Designing a nanobody against a GrpE protein homolog

The target is a GrpE protein homolog from Dothideomycetes: MTDKILMATLKKHGLERFDPSPELERFDPNVHEAVFQTPMPDKEDGVCFFTQQKGFLLNGRVLRAAKVGVVKNS

The starting nanobody, numbered sequentially along its chain: EVQLQESGGGLVQAGGSLRLSCAASGSISYIAIAGWYRQAPGKQREVVAVINNDGNAFYVDSVKGRFTISRDNAKNTVYLQMNSLKPEDTAVYYCNVILSGRRGYREWGKGTLVTVSS

The two are predicted to dock like this:
């Protein structure tokens, strides 16, 4: 509850959270931090399949990388 | 150092249910990520389900709708409720955790055998 109020206030000042795993975004070290990797043959190598911690944008710029789990098939 | 202990495996008929538990002990600061993996004979270990500290979970397609991962942070314990079990679910099940502030670090349990008979 407190987190929702804080996030709403910060959004008014240009802060946005982002989550790369629902869309299986490709891992990008400028935007994401890989905290673990695991094989998943039914998914494309190098996609973010799980988000441990969402990232933040400030006025469209990456303020904090999202912490993710990444598919590694080789 | 973290110690992992899986339990709850056994022999069950197809269509049955089992609940696996994974107790984490030792130098535990905070479990950021917990997961269940399984390894059938002659196959590599594969992910089954993963859950983060806020309860959001990922499931591989073969278990969606049948398995539920959950965690009890007060007990540092992770659960896997397995329903509608199939012979294809037969494997040794392992748990793994990633502690807050760590990268690439996974604490493996010793595993618990699940056998599903037709």
């Amino acid at each position: 509850m407190t987190d929702k109020i804080l996030m709403a206030t910060l959004k008014k000042h240009g802060l946005e959270r982002f989550d790369p795993s629902p869309e299986l975004e490709r891992f990008d070290p400028n935007v994401h931090e890989a905290v673990f990797q695991t094989p998943m043959p039914d998914k494309e190598d190098g996609v973010c399949f799980f988000t441990q911690q969402k990232g933040f944008l400030l006025n469209g710029r990456v303020l904090r990388a999202a912490k993710v789990g990444v598919v590694k098939n080789s | 150092e973290v110690q992992l202990q899986e339990s709850g495996g056994g022999l069950v008929q197809a269509g049955g249910s089992l609940r696996l538990s994974c107790a984490a002990s030792g130098s535990i600061s905070y479990i950021a990520i917990a997961g269940w993996y399984r390894q059938a004979p002659g196959k590599q270990r594969e992910v089954v389900a993963v859950i983060n500290n806020d309860g959001n979970a990922f499931y591989v397609d073969s278990v969606k709708g049948r398995f539920t991962i959950s965690r009890d942070n007060a007990k540092n314990t992770v659960y896997l409720q397995m329903n509608s079990l199939k012979p294809e679910d037969t494997a040794v099940y392992y748990c793994n955790v990633i502690l807050s502030g760590r990268r690439g670090y996974r604490e493996w349990g010793k595993g618990t055998l699940v056998t599903v008979s037709s």

All structures and binding effects here come from a computer model, and none is measured.

What is the expected outcome of mutating the starting binder from V to P at position 50 and R to Q at position 106?

Prediction: Binding likely improves. In CDR2, P50 rests against target F36 and F50 as valine does, and its compact nonpolar ring may suit that aromatic pair. In CDR3, Q106 gives up arginine's hydrogen bond to the backbone of target Q37. Neither mutation can take sole credit. This mutant becomes the template, the best design so far, on which new mutations are made.

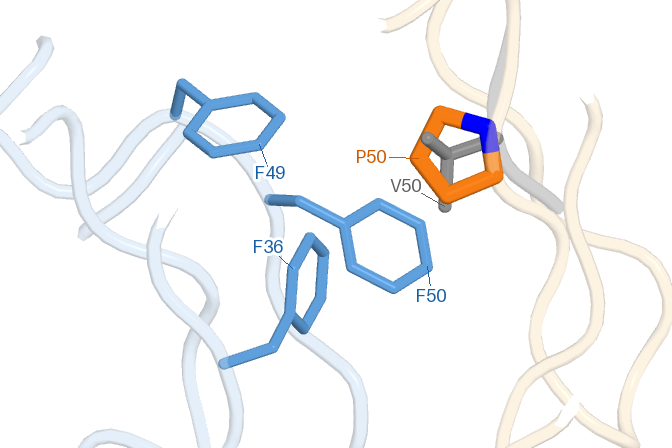
V to P at position 50 near target F36, F49 and F50, with the old side chain gray, the new one orange and target residues blue. Throughout, dashed lines are the polar contacts of just the one model drawn; the text counts only contacts that most of the models share.

Does G to W at position 104 hurt or help binding?

Prediction: It helps, and is carried forward. Glycine makes no lasting contact from this CDR3 position, whereas tryptophan hydrogen-bonds to target E33 and lies against target V35 and K67. The gain plausibly comes from a ring that supplies both a broad surface and a hydrogen-bond donor.

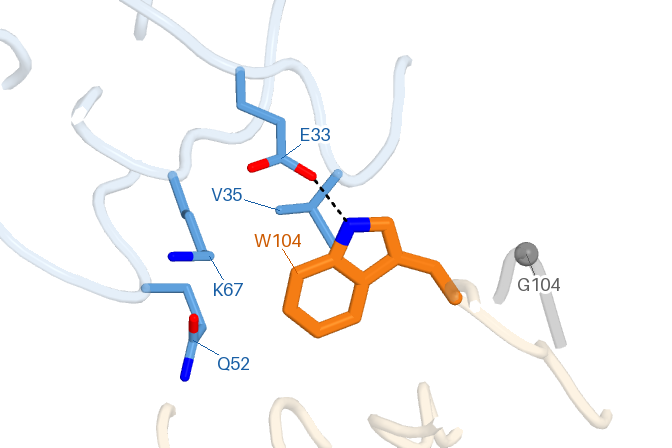
G to W at position 104, with target E33, V35, Q52 and K67.

How does I to Y at position 33 affect the bound state?

Prediction: It is greatly destabilised, so the template stays. In CDR1, I33 nestles among target V35, F36, F50 and Q52. The mutant cannot be placed reliably, so its contacts are unknown, but tyrosine may be too bulky here.

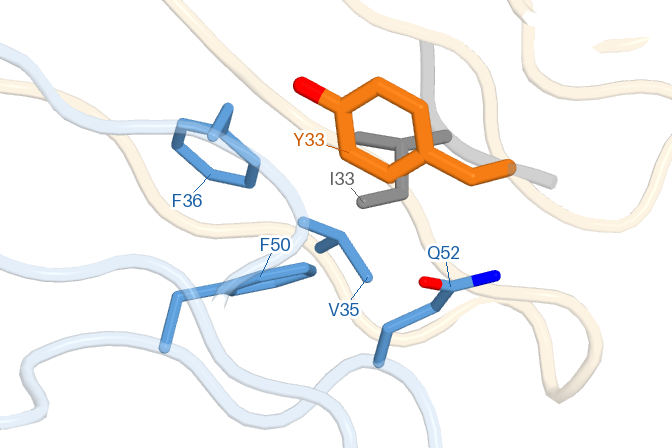
I to Y at position 33, with target V35, F36, F50 and Q52.

Would A to T at position 57, F to K at position 58 and Q to E at position 106 compromise the binder's hold?

Prediction: Yes, probably severely, and none is kept. In CDR2, F58 lies against target M40, K43, F49 and F50, while lysine only grazes the last two. Position 57 still skims target F50, and position 106 loses a faint touch on target F36. Lost aromatic packing is a likely cause, despite a new salt bridge between binder D61 and target K43.

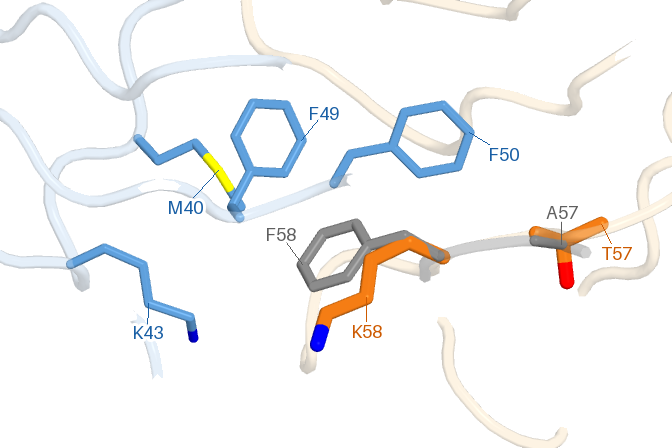
F to K at position 58 and A to T at position 57, with target M40, K43, F49 and F50.

How should a mutant with P to T at position 50 and W to G at position 104 compare with the template?

Prediction: Binding is likely much impaired, and the template stands. T50 keeps target F36 but loses F50, and glycine forfeits tryptophan's contacts with target E33, V35 and K67, undoing an earlier gain. Binder A32 and F58 also part from target Q52 and K43, respectively.

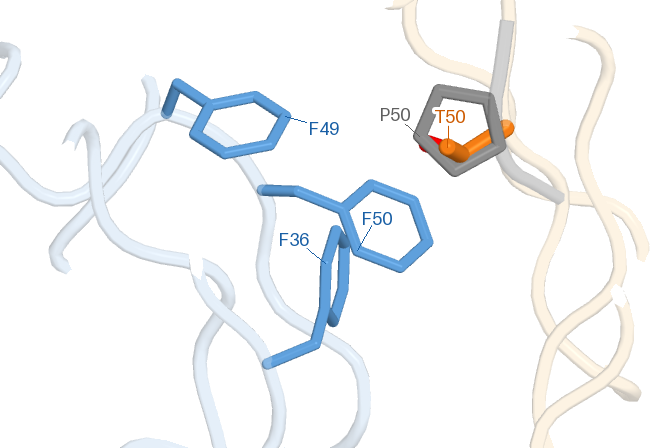
P to T at position 50, with target F36, F49 and F50.

Do I to L at position 33 and F to Q at position 58 help or hurt?

Prediction: They hurt badly and are dropped. No dependable bound structure emerges. Both original side chains meet target F50 and its neighbours, so reshaping one and making the other polar may undermine the same hydrophobic patch.

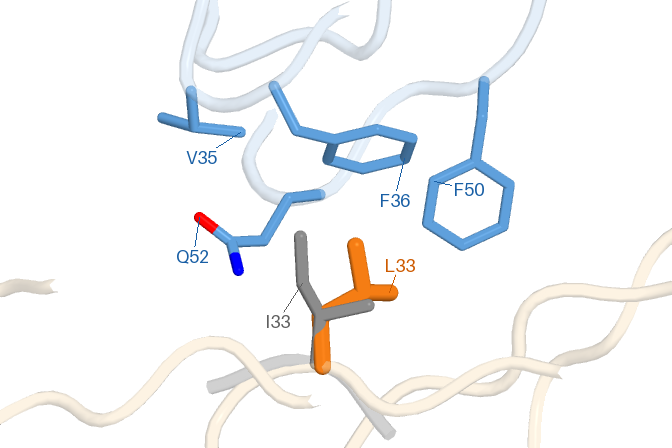
I to L at position 33, with target V35, F36, F50 and Q52.

What do Y to R at position 30, I to V at position 33 and N to D at position 53 do to the bound state?

Prediction: It is stabilised, and all three enter the template. In CDR2, D53 gains a hydrogen bond to target Q52, where asparagine has no stable contact. The smaller V33 releases target V35 but retains F36, F50 and Q52, while R30 in CDR1 loses tyrosine's light touch on target Q52. The carboxylate's bond to the glutamine may explain the gain, though no mutant isolates it.

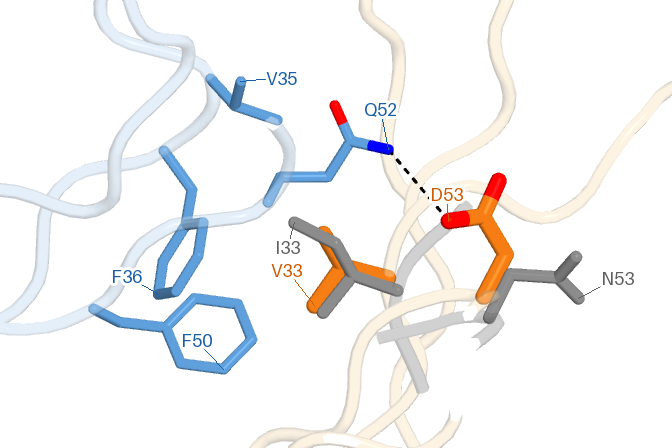
I to V at position 33 and N to D at position 53, with target V35, F36, F50 and Q52.

Would I to L at position 51 and A to L at position 57 loosen the hold?

Prediction: Yes, they likely would, so neither is kept. Both CDR2 positions only brush target F50 before and after, and binder N56 gains a hydrogen bond to the backbone of target T51. These contacts do not explain the decline.

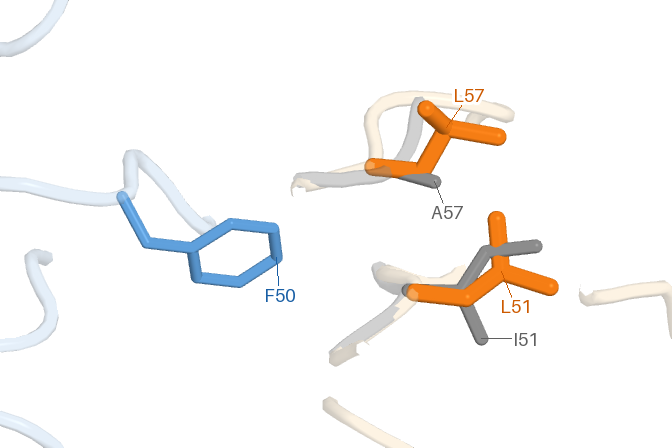
I to L at position 51 and A to L at position 57, with target F50.

What is the expected binding outcome of P to K at position 50?

Prediction: It is likely much impaired, and proline stays. Lysine still meets target F36 and F50, but binder F58 loses target K43 and binder W104 no longer presses against target E33. A long, charged side chain probably sits poorly against these nonpolar rings.

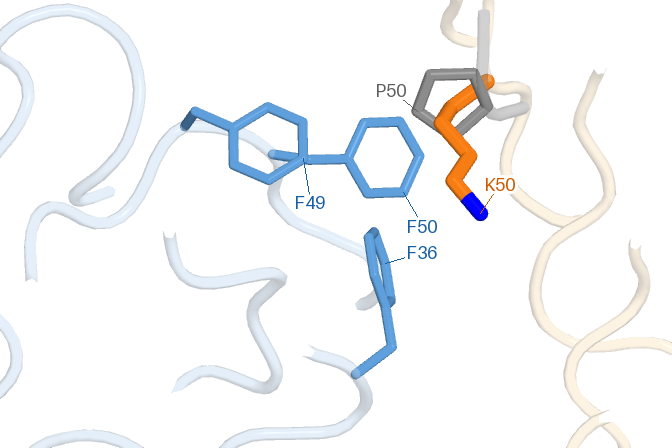
P to K at position 50, with target F36, F49 and F50.

Does A to D at position 32 hurt or help?

Prediction: It hurts and is discarded. Either CDR1 residue contacts target Q52, but in the mutant, binder I98 loses target V35, and binder W104 loses both its hydrogen bond and its packing with target E33. The added charge or size may unsettle CDR3.

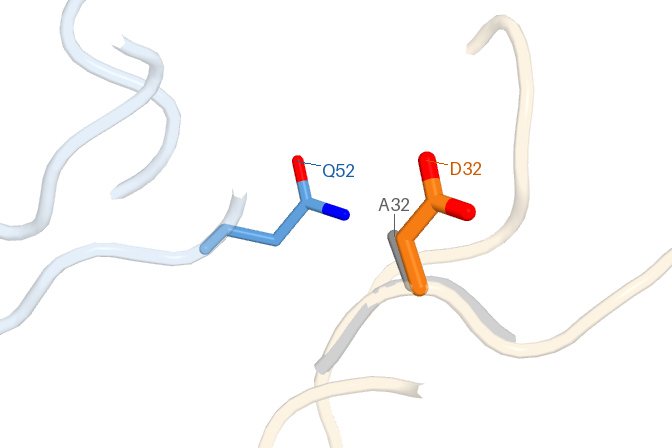
A to D at position 32, with target Q52.

How would you characterise the impact of P to M at position 50 on the bound state?

Prediction: It is destabilised, and the template is unchanged. Methionine reaches target F49 as well as F36 and F50, yet binder V47 loses target T38 and binder W104 stops packing against target E33. Being nonpolar may make it less costly than lysine, while its length still disturbs the fit.

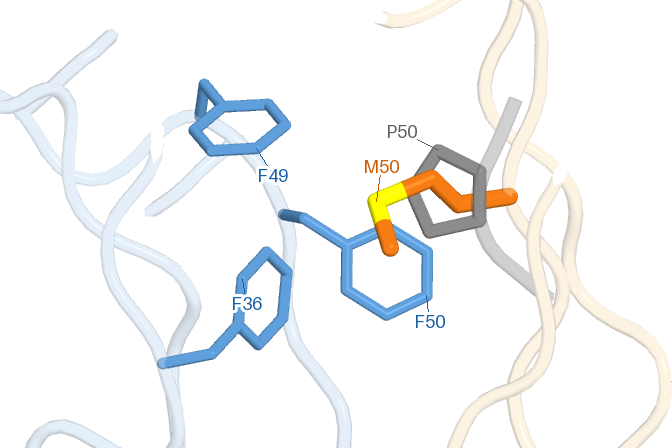
P to M at position 50, with target F36, F49 and F50.

Would V to Y at position 33, I to M at position 51 and A to M at position 57 compromise the hold?

Prediction: Yes, likely by a wide margin, so the mutant is set aside. Y33 keeps target F50 and Q52 but loses F36, while positions 51 and 57 remain peripheral. The binder shifts, bringing its Y37 and V47 onto target F36 and its D54 near the like-charged target D19. Binder N52 also loses its hydrogen bond to the backbone of target Q52. Tyrosine's bulk may again be responsible.

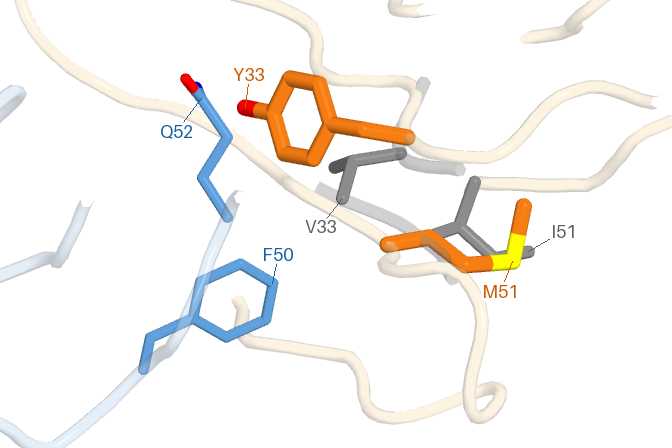
V to Y at position 33 and I to M at position 51, with target F50 and Q52 and the old binder overlaid on the new pose.

Relative to the template, what should follow from F to Q at position 58 and I to F at position 98?

Prediction: Binding is likely far weaker, and neither is retained. Q58 keeps target F50 but loses M40, K43 and F49. In CDR3, F98 covers target V35 and F36 as isoleucine does. Binder D61 gains a salt bridge to target K43, but binder V33 loses target F36 and binder D53 its bond to target Q52. Removing the ring at position 58 is again a plausible cause.

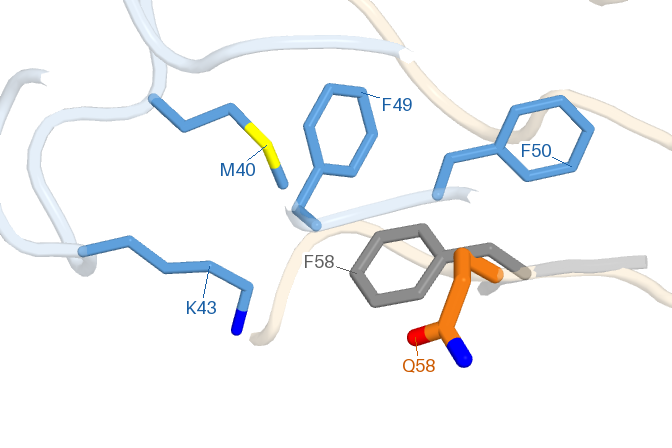
F to Q at position 58, with target M40, K43, F49 and F50.

Do P to E at position 50, D to E at position 53 and F to V at position 58 help or hurt?

Prediction: They hurt greatly, and the template stays. The mutant has no trustworthy placement. A charge facing target F36 and F50, a longer reach toward target Q52 and a smaller side chain beside target F49 could each contribute.

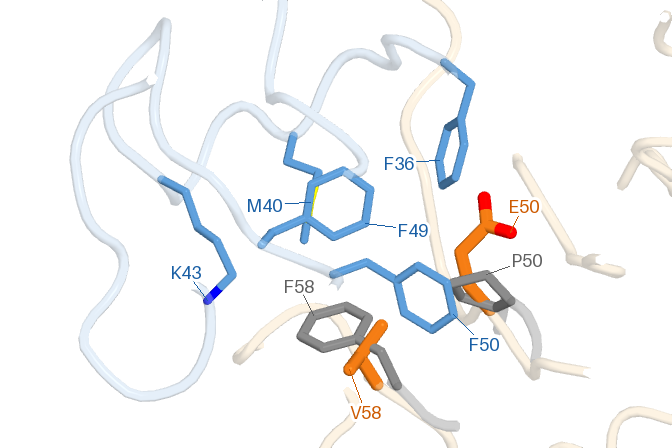
F to V at position 58 and P to E at position 50, with target F36, M40, K43, F49 and F50.

How does the bound state respond to W to K at position 104 and Q to Y at position 106?

Prediction: It is strongly destabilised, its geometry is uncertain, and both are dropped. Binder Q106 has no regular partner, whereas W104 engages target E33, V35 and K67, so losing tryptophan seems the likelier cause. Lysine could in principle pair with the glutamate, but offers no broad ring.

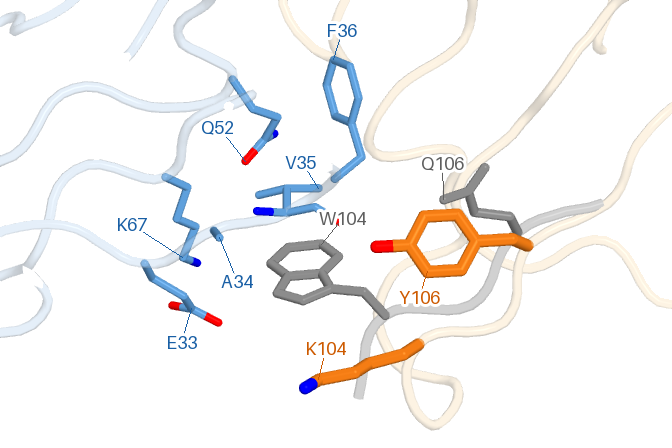
W to K at position 104 and Q to Y at position 106, overlaid on the template's pose near target E33, V35, F36 and K67.

Would P to Y at position 50 weaken the hold?

Prediction: Yes, probably sharply, so proline remains. Tyrosine adds target F49 to F36 and F50, and binder Y37 gains a hydrogen bond to target T38 as binder V47 loses that residue. Despite the new contacts, the large ring may crowd the site.

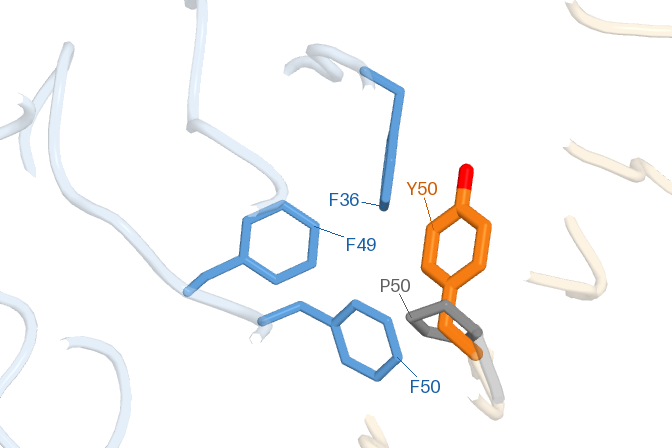
P to Y at position 50, with target F36, F49 and F50.

What outcome would you expect from V to T at position 33 and I to Y at position 51?

Prediction: Binding is likely much impaired, and the template stands. T33 hydrogen-bonds to target Q52 but leaves F36 and F50, while position 51 grazes target Q52 instead of F50. The binder shifts, its V47 trading target M40 for F36. Threonine is about valine's size, so polarity may be the trouble, although the bulky Y51 could also move the binder.

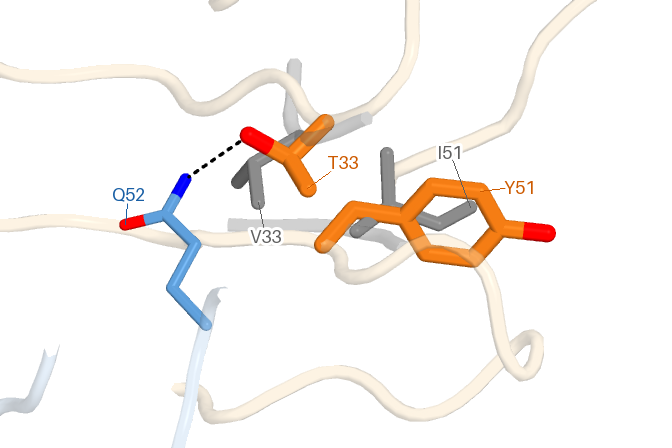
V to T at position 33 and I to Y at position 51, with target Q52 and the old binder overlaid on the new pose.

Does N to I at position 56 hurt or help?

Prediction: Neither, to any clear degree, and the template is kept. Both side chains merely skim target F50, which suggests that this CDR2 position contributes little.

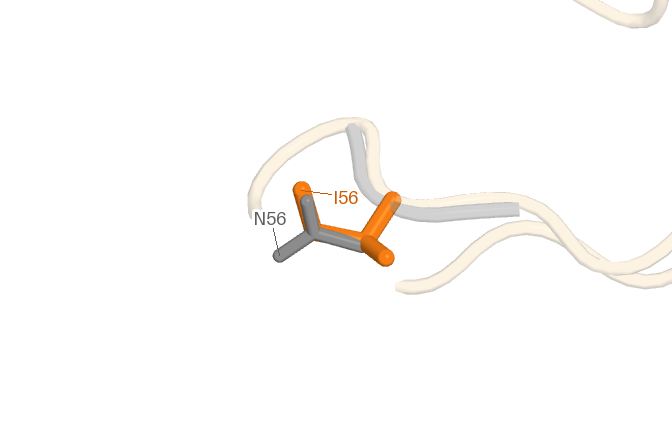
N to I at position 56, with no target residue near enough to draw.

The best design overall is predicted to bind far better than the start. It carries Y to R at position 30, I to V at position 33, V to P at position 50, N to D at position 53, G to W at position 104 and R to Q at position 106.

Its sequence is: EVQLQESGGGLVQAGGSLRLSCAASGSISRIAVAGWYRQAPGKQREVVAPINDDGNAFYVDSVKGRFTISRDNAKNTVYLQMNSLKPEDTAVYYCNVILSGRRWYQEWGKGTLVTVSS

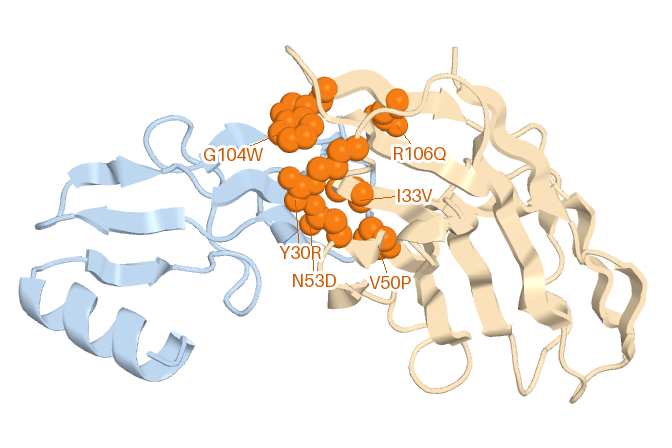
The final complex, with the target pale blue, the binder pale orange and side chains that differ from the start as orange spheres.

The predictions favor a binder that covers target F36 and F50 with compact nonpolar side chains, V33 and P50. Around them, the binder's aromatic F58 spans target M40, K43, F49 and F50, its aliphatic I98 meets target V35 and F36, and its framework V47 meets target T38 and M40. They also favor tryptophan at position 104, the only gain shown in isolation, against target E33, V35 and K67. Polar binder residues N52 and D53 supply hydrogen bonds around target T51 and Q52, beside a small, neutral A32.

The predictions argue against long, bulky or charged residues at binder position 50, tyrosine at 33 and aspartate at 32. Every mutant that replaces F58 or W104, or puts threonine at 33, also fares much worse, though always alongside other mutations. On this target, added contacts appear to be worth little if they disturb the close fit around its phenylalanines.